Tuning a minibinder against a Faecalicoccus HAD family phosphatase

The target is a HAD family phosphatase from Faecalicoccus: MNLLFFDFDGTLHVPQTNQVSKKTIESLHKLRKKGDLVFINTGRCYSSLEVQLHGVPVDGVICGCGTLISYHDTIVYRADASINQRQKVLEALRKYRVDAFLEGHEDLYCDRSYSDRLDKVTQFFERVNVLMKNVEDPHFSFSKMSLYYESEEQKQAFEKSLEKDFDFIHFPNLKSEAVLKSHSKATGMRKIATLLDFPIEKCIAFGDSDNDSDMLLAASQSVLIGENAPHLKDIVSLQAPCAKEEGVTWALKKLKLID

The starting minibinder is: MEELIAEIWKLLSDPMDSDIFKRLLGEDAEEFRKEKEEEFKEIVKKDLDNEEFIDKADDILVDIAKVFNRDSFDYFIAFAIIDEKYVN

All structures and binding effects here are computed, and none has been tested experimentally.

Round 1. Problem: What is D58E/I77Y in the binder likely to do to binding? Solution: Likely enhance it, making this the current lead. E58 keeps the aspartate's contacts with target F124 and R127. I77 rests against target F101 and Y148, while Y77 leaves F101 and hydrogen bonds to target D99 and R117. Tyrosine's hydroxyl plausibly suits these charged neighbors, though neither substitution is tested alone.

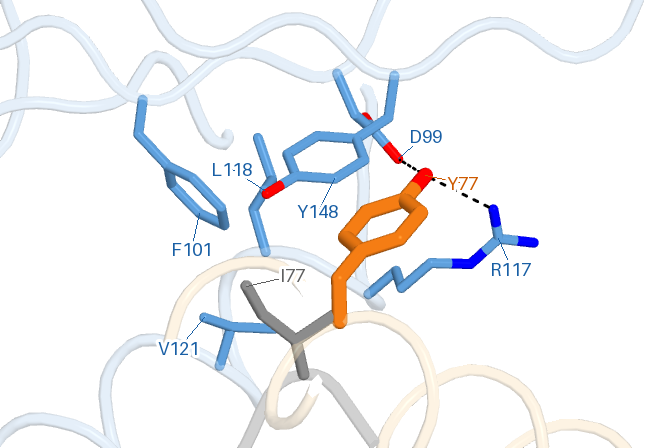
I77Y near target D99, F101, R117 and Y148, with the old side chain gray, the new one orange and target residues blue. Here and below, any dashes link polar atoms that lie close in one sampled model; the description keeps to bonds found in a majority of the models.

Round 2. Problem: In what direction, if any, would F68W move binding? Solution: It is predicted to stay put, so F68 remains. Neither aromatic side chain, on binder helix 4, makes lasting contact with the target.

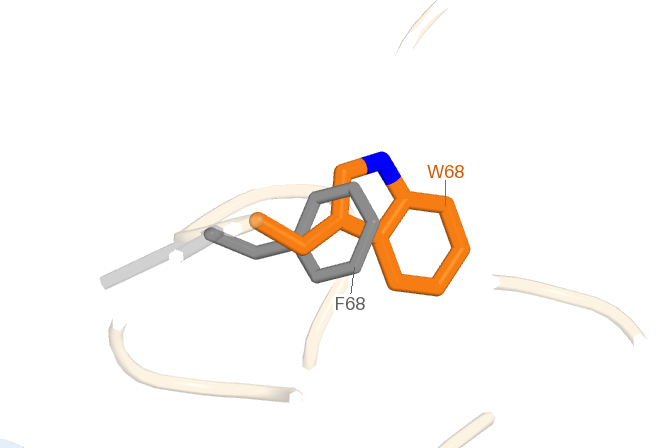
F68W, with the old binder overlaid on the new pose and no target residue close enough to draw.

Round 3. Problem: Could you tell me whether I20R tends to improve or spoil binding? Solution: Neither, the prediction suggests, and I20 stays. This helix 2 isoleucine has no stable target contact, and arginine brings a positive charge near target R44. A new hydrogen bond from binder R70 to target S47 may offset the repulsion.

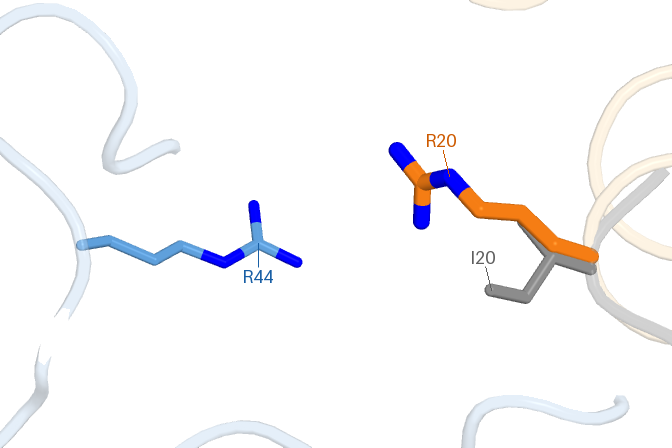
I20R near target R44, with the old binder overlaid on the new pose.

Round 4. Problem: Does binding rise after N69K/F73M? Solution: Yes, predicted binding rises, and both substitutions join the current lead. Loop residue 69 goes from no steady contact to grazing target F125, V128 and V130. On helix 5, M73 keeps phenylalanine's packing against target F101, E103, L108 and F125 but drops S146. Binder R70 gains a hydrogen bond to the backbone of target G104. Flexible methionine may fit this largely hydrophobic patch better, but either change could be responsible.

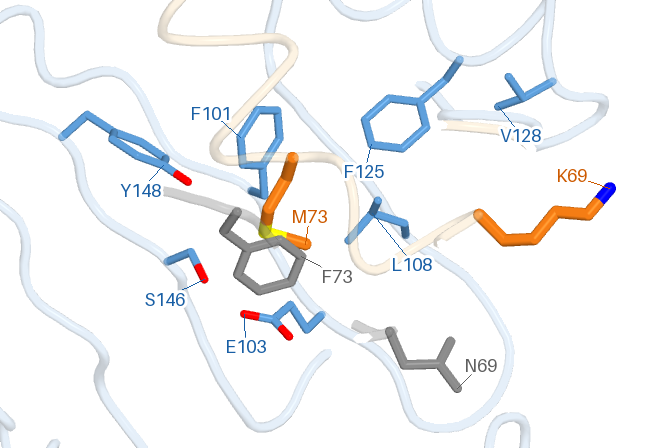
F73M and N69K with target F101, L108, F125 and V128.

Round 5. Problem: Should I expect R23Y/D74S to boost binding? Solution: No, expect a decline, so the current lead stands. Y23 removes a like charge near target R44 and keeps contact with target P15, but loses H13. S74 still touches target Y148 but cannot form aspartate's salt bridge to target K175, a plausible cost.

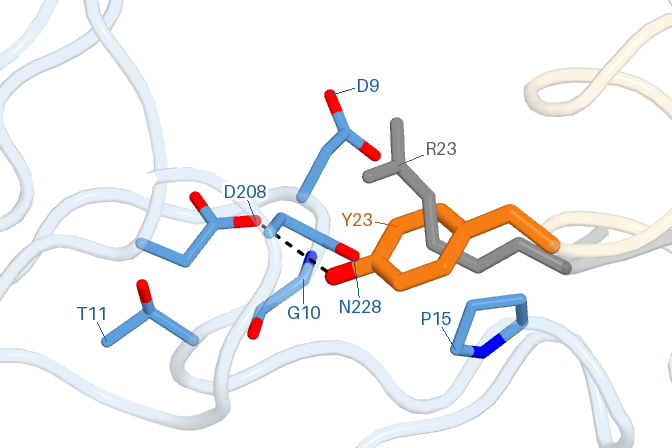
R23Y near target D9 and P15, with the old binder overlaid on the new pose.

Round 6. Problem: What is R23W/D74L likely to do to binding? Solution: Likely diminish it sharply, and the pair is dropped. The variant cannot be placed reliably on the target, so there are no new contacts to interpret. Tryptophan may be too bulky beside target H13 and P15, and leucine cannot reproduce D74's polar side-chain bonds.

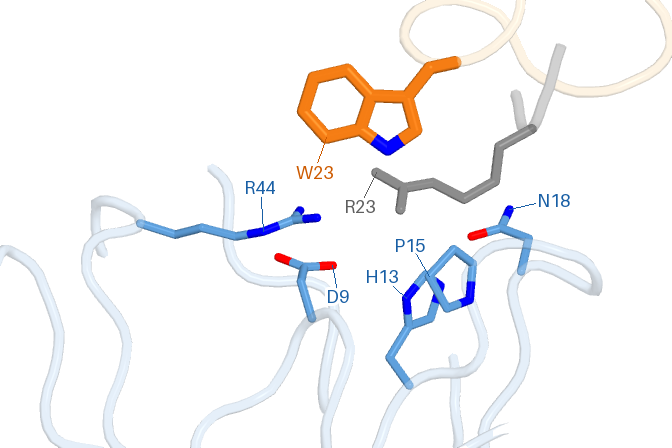
R23W near target H13, P15 and R44, with the variant overlaid on the earlier design's pose.

Round 7. Problem: Which way, if any, would R23G/E58S move binding? Solution: Upward, by prediction, and this becomes the current lead. G23 only brushes the target's P15 to N18 loop and removes the charge near target R44. Binder D19 and L24 now meet that loop, perhaps because glycine makes room. S58 gives up the salt bridge to target R127 but stays against target F124, joined by binder L61. The pair wins despite some lost contacts at binder R70, M73 and D74.

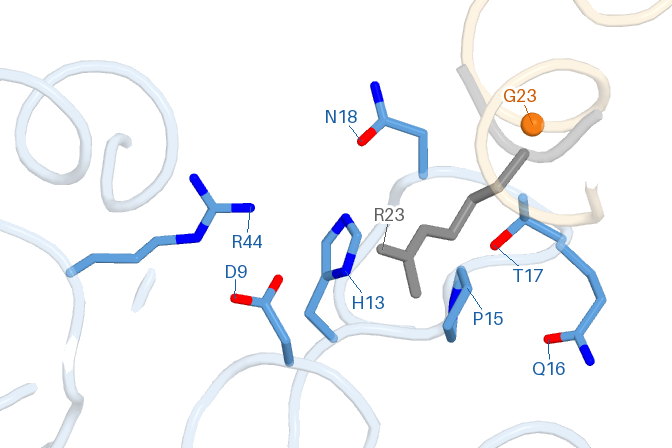
R23G beside target P15, Q16, T17, N18 and R44.

Round 8. Problem: Does S72A tend to improve or spoil binding? Solution: It seems to do neither in the model, so S72 stays. Neither side chain engages the target steadily from helix 5, and the packing shifts elsewhere bring no net benefit.

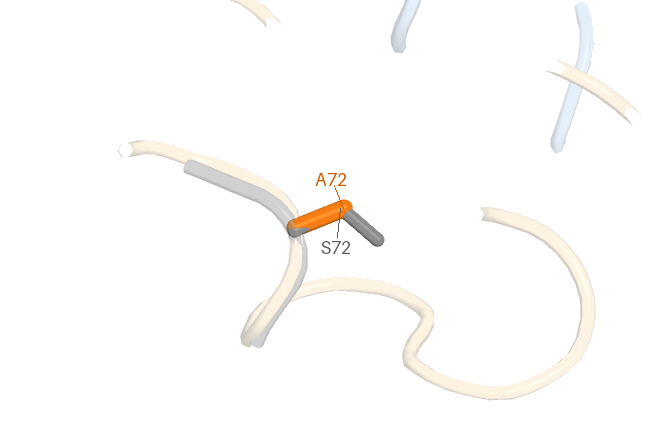
S72A, with no target residue near enough to draw.

Round 9. Problem: Does binding rise after A80Y? Solution: No, predicted binding falls steeply, and A80 is retained. This helix 5 alanine sits against target R117. Tyrosine also reaches target K120 and V121, but binder D83 loses its salt bridge to K120 and binder F76 loses V121. The large ring apparently displaces its neighbors' useful contacts.

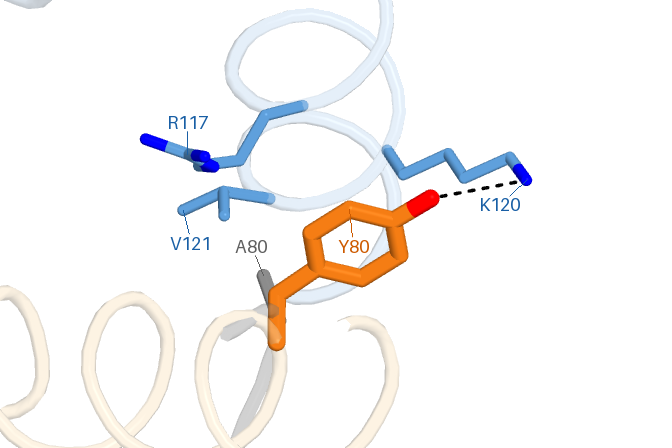
A80Y against target R117, K120 and V121.

Round 10. Problem: Should I expect A65G to boost binding? Solution: Yes, a boost is predicted, and G65 enters the current lead. Both residues merely graze target V128 from helix 4. However, binder K69 now hydrogen bonds to that valine's backbone and rests against target V130. Removing the methyl group may let the nearby binder loop settle closer.

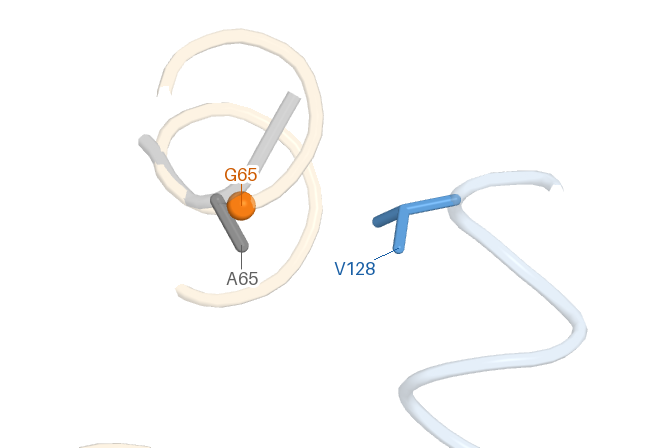
A65G beside target V128.

Round 11. Problem: What is I20E/S72A likely to do to binding? Solution: Likely nothing, so neither is kept. Glutamate lies against target P15 as isoleucine now does, suggesting that this contact tolerates a charged residue. Alanine forfeits only serine's faint touch on target F125.

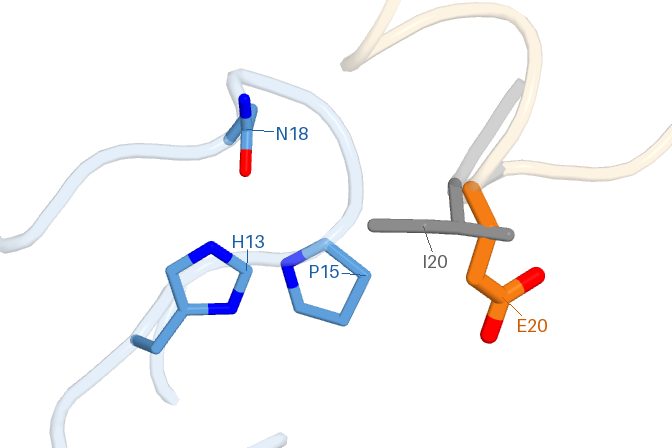
I20E near target H13, P15 and N18.

Round 12. Problem: In what direction, if any, would I20E/K69N move binding? Solution: No direction; predicted binding holds steady, as does the current lead. E20 again meets target P15. N69 loses lysine's hydrogen bond to target V128 and most of its contact with V130, which binder R70 picks up. That bond therefore looks dispensable, and may not explain the gain from A65G.

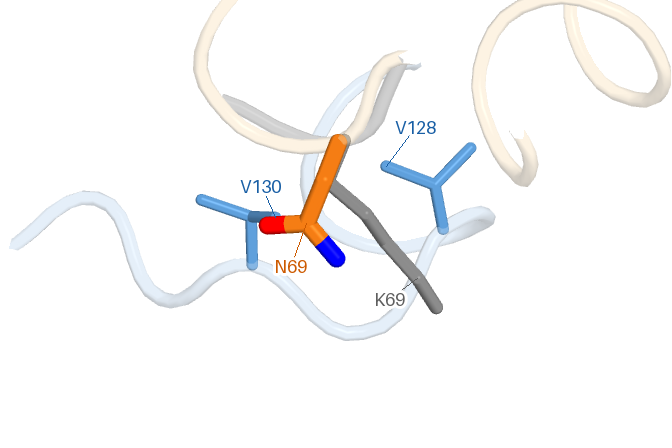
K69N beside target V128 and V130.

Round 13. Problem: Could you tell me whether D19P/V62F tends to improve or spoil binding? Solution: It tends to spoil predicted binding, and is set aside. Proline loses aspartate's hydrogen bond to target Q16. F62 extends valine's contact with target R127 to F124 and V128, yet binder D59 loses its salt bridge to R127, and binder S58 and F76 lose some packing. Crowding, the missing hydrogen bond or both may be to blame.

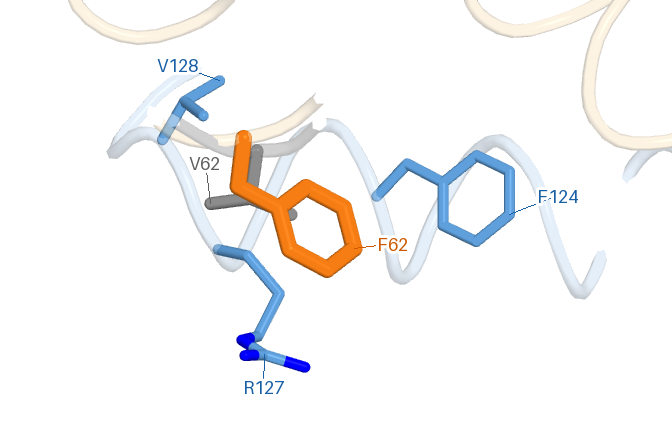
V62F against target F124, R127 and V128.

Round 14. Problem: Does binding rise after I20L/G23T? Solution: No, it is predicted to fall, so the current lead stays. T23 gains packing and a hydrogen bond to the backbone of target P15, but L20 loses isoleucine's contact with that proline, and binder D19 loses its hydrogen bond to target Q16. Even a modest side chain at 23 may disturb how helix 2 sits.

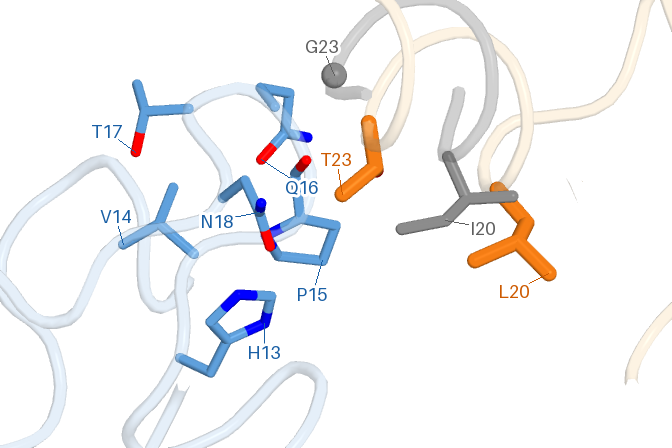
G23T and I20L along the target stretch from H13 to N18.

Round 15. Problem: Should I expect L61P/E84D to boost binding? Solution: No, expect a steep decline; neither is carried forward. No dependable bound structure emerges, so explanations are tentative. Proline probably distorts helix 4 where L61 meets target F124, and the shorter aspartate may strain E84's salt bridge to target R117.

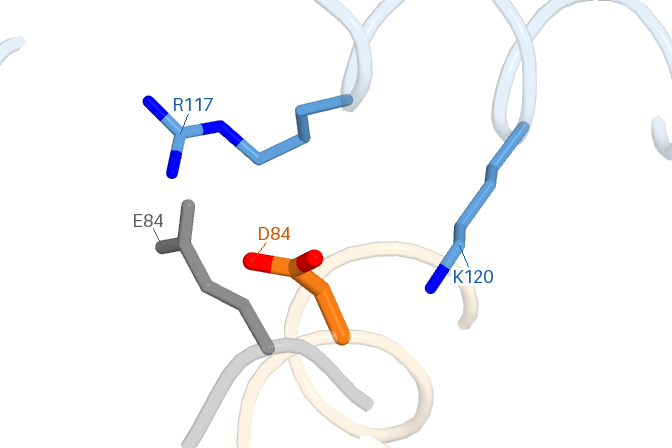
E84D near target R117 and K120.

Round 16. Problem: What is K69Y/Y77V likely to do to binding? Solution: Likely diminish it greatly, leaving the current lead in place. Y69 abandons target V128 and V130 for D9 and R44. V77 touches target F101 and Y148, like the original isoleucine, without hydrogen bonds to target D99 and R117. Either loss could matter.

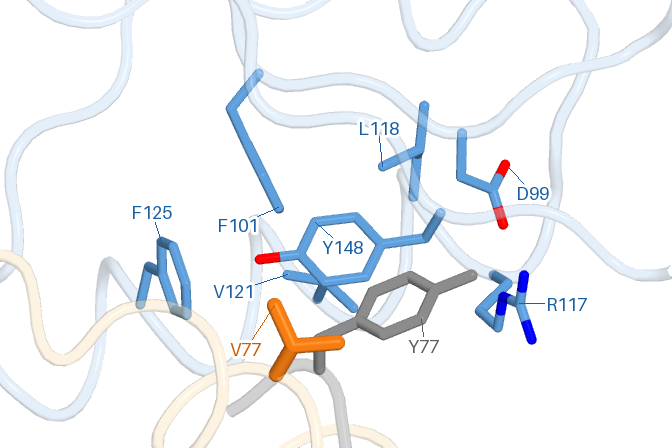
Y77V among target D99, F101, R117 and Y148.

Round 17. Problem: Which way, if any, would L61F/Y77F move binding? Solution: Far downward, by prediction, so both are discarded. F77 preserves tyrosine's packing but lacks the hydroxyl for bonding to target D99 and R117. F61 loses leucine's contact with target F124, and binder K69 lets go of target V128 and V130. The hydroxyl probably matters, though its effect is not isolated.

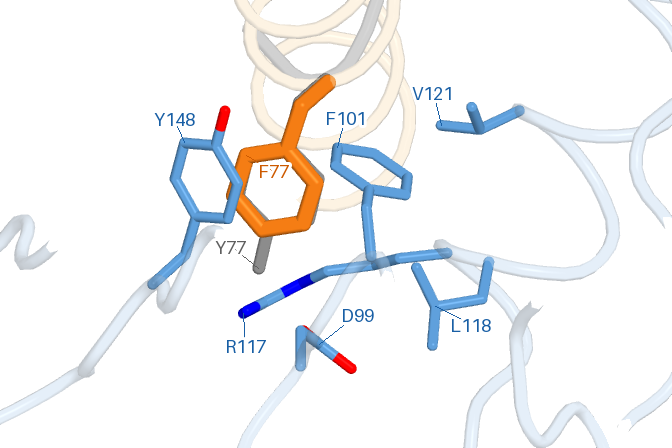
Y77F among target D99, R117, V121 and Y148.

The best design is the lead from round 10, which carries R23G/D58S/A65G/N69K/F73M/I77Y and is predicted to bind far better than the start: MEELIAEIWKLLSDPMDSDIFKGLLGEDAEEFRKEKEEEFKEIVKKDLDNEEFIDKASDILVDIGKVFKRDSMDYFYAFAIIDEKYVN

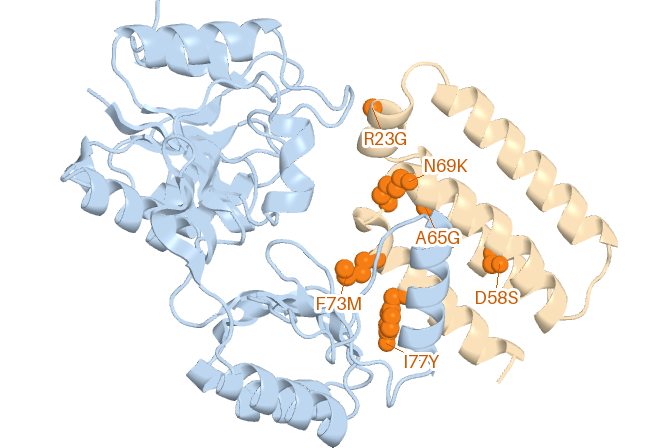
The final complex, with the target pale blue, the binder pale orange and side chains that differ from the start as orange spheres.

What does this target want? In the confidently modeled interface, binder helix 5 supplies much of the contact. The predictions favor hydrophobic M73 against target F101 and L108, and F76 against target V121, F124, F125 and V128. They favor tyrosine at binder position 77, where it can both pack and hydrogen bond to target D99 and R117. Around these, the binder's acidic D59, D71, D74, D83 and E84 pair with target R127, R44, K175, K120 and R117, respectively.

The predictions also favor small residues at binder positions 23, 65 and 80, leucine at 61 against target F124, and a hydrogen-bonding partner at 19 for target Q16. They argue against bulk at binder position 80. Less certainly, because the evidence comes from paired substitutions, they also disfavor bulk at 23 or 62, proline in the contacting helices, and removing the charge of D74 or the hydroxyl of Y77.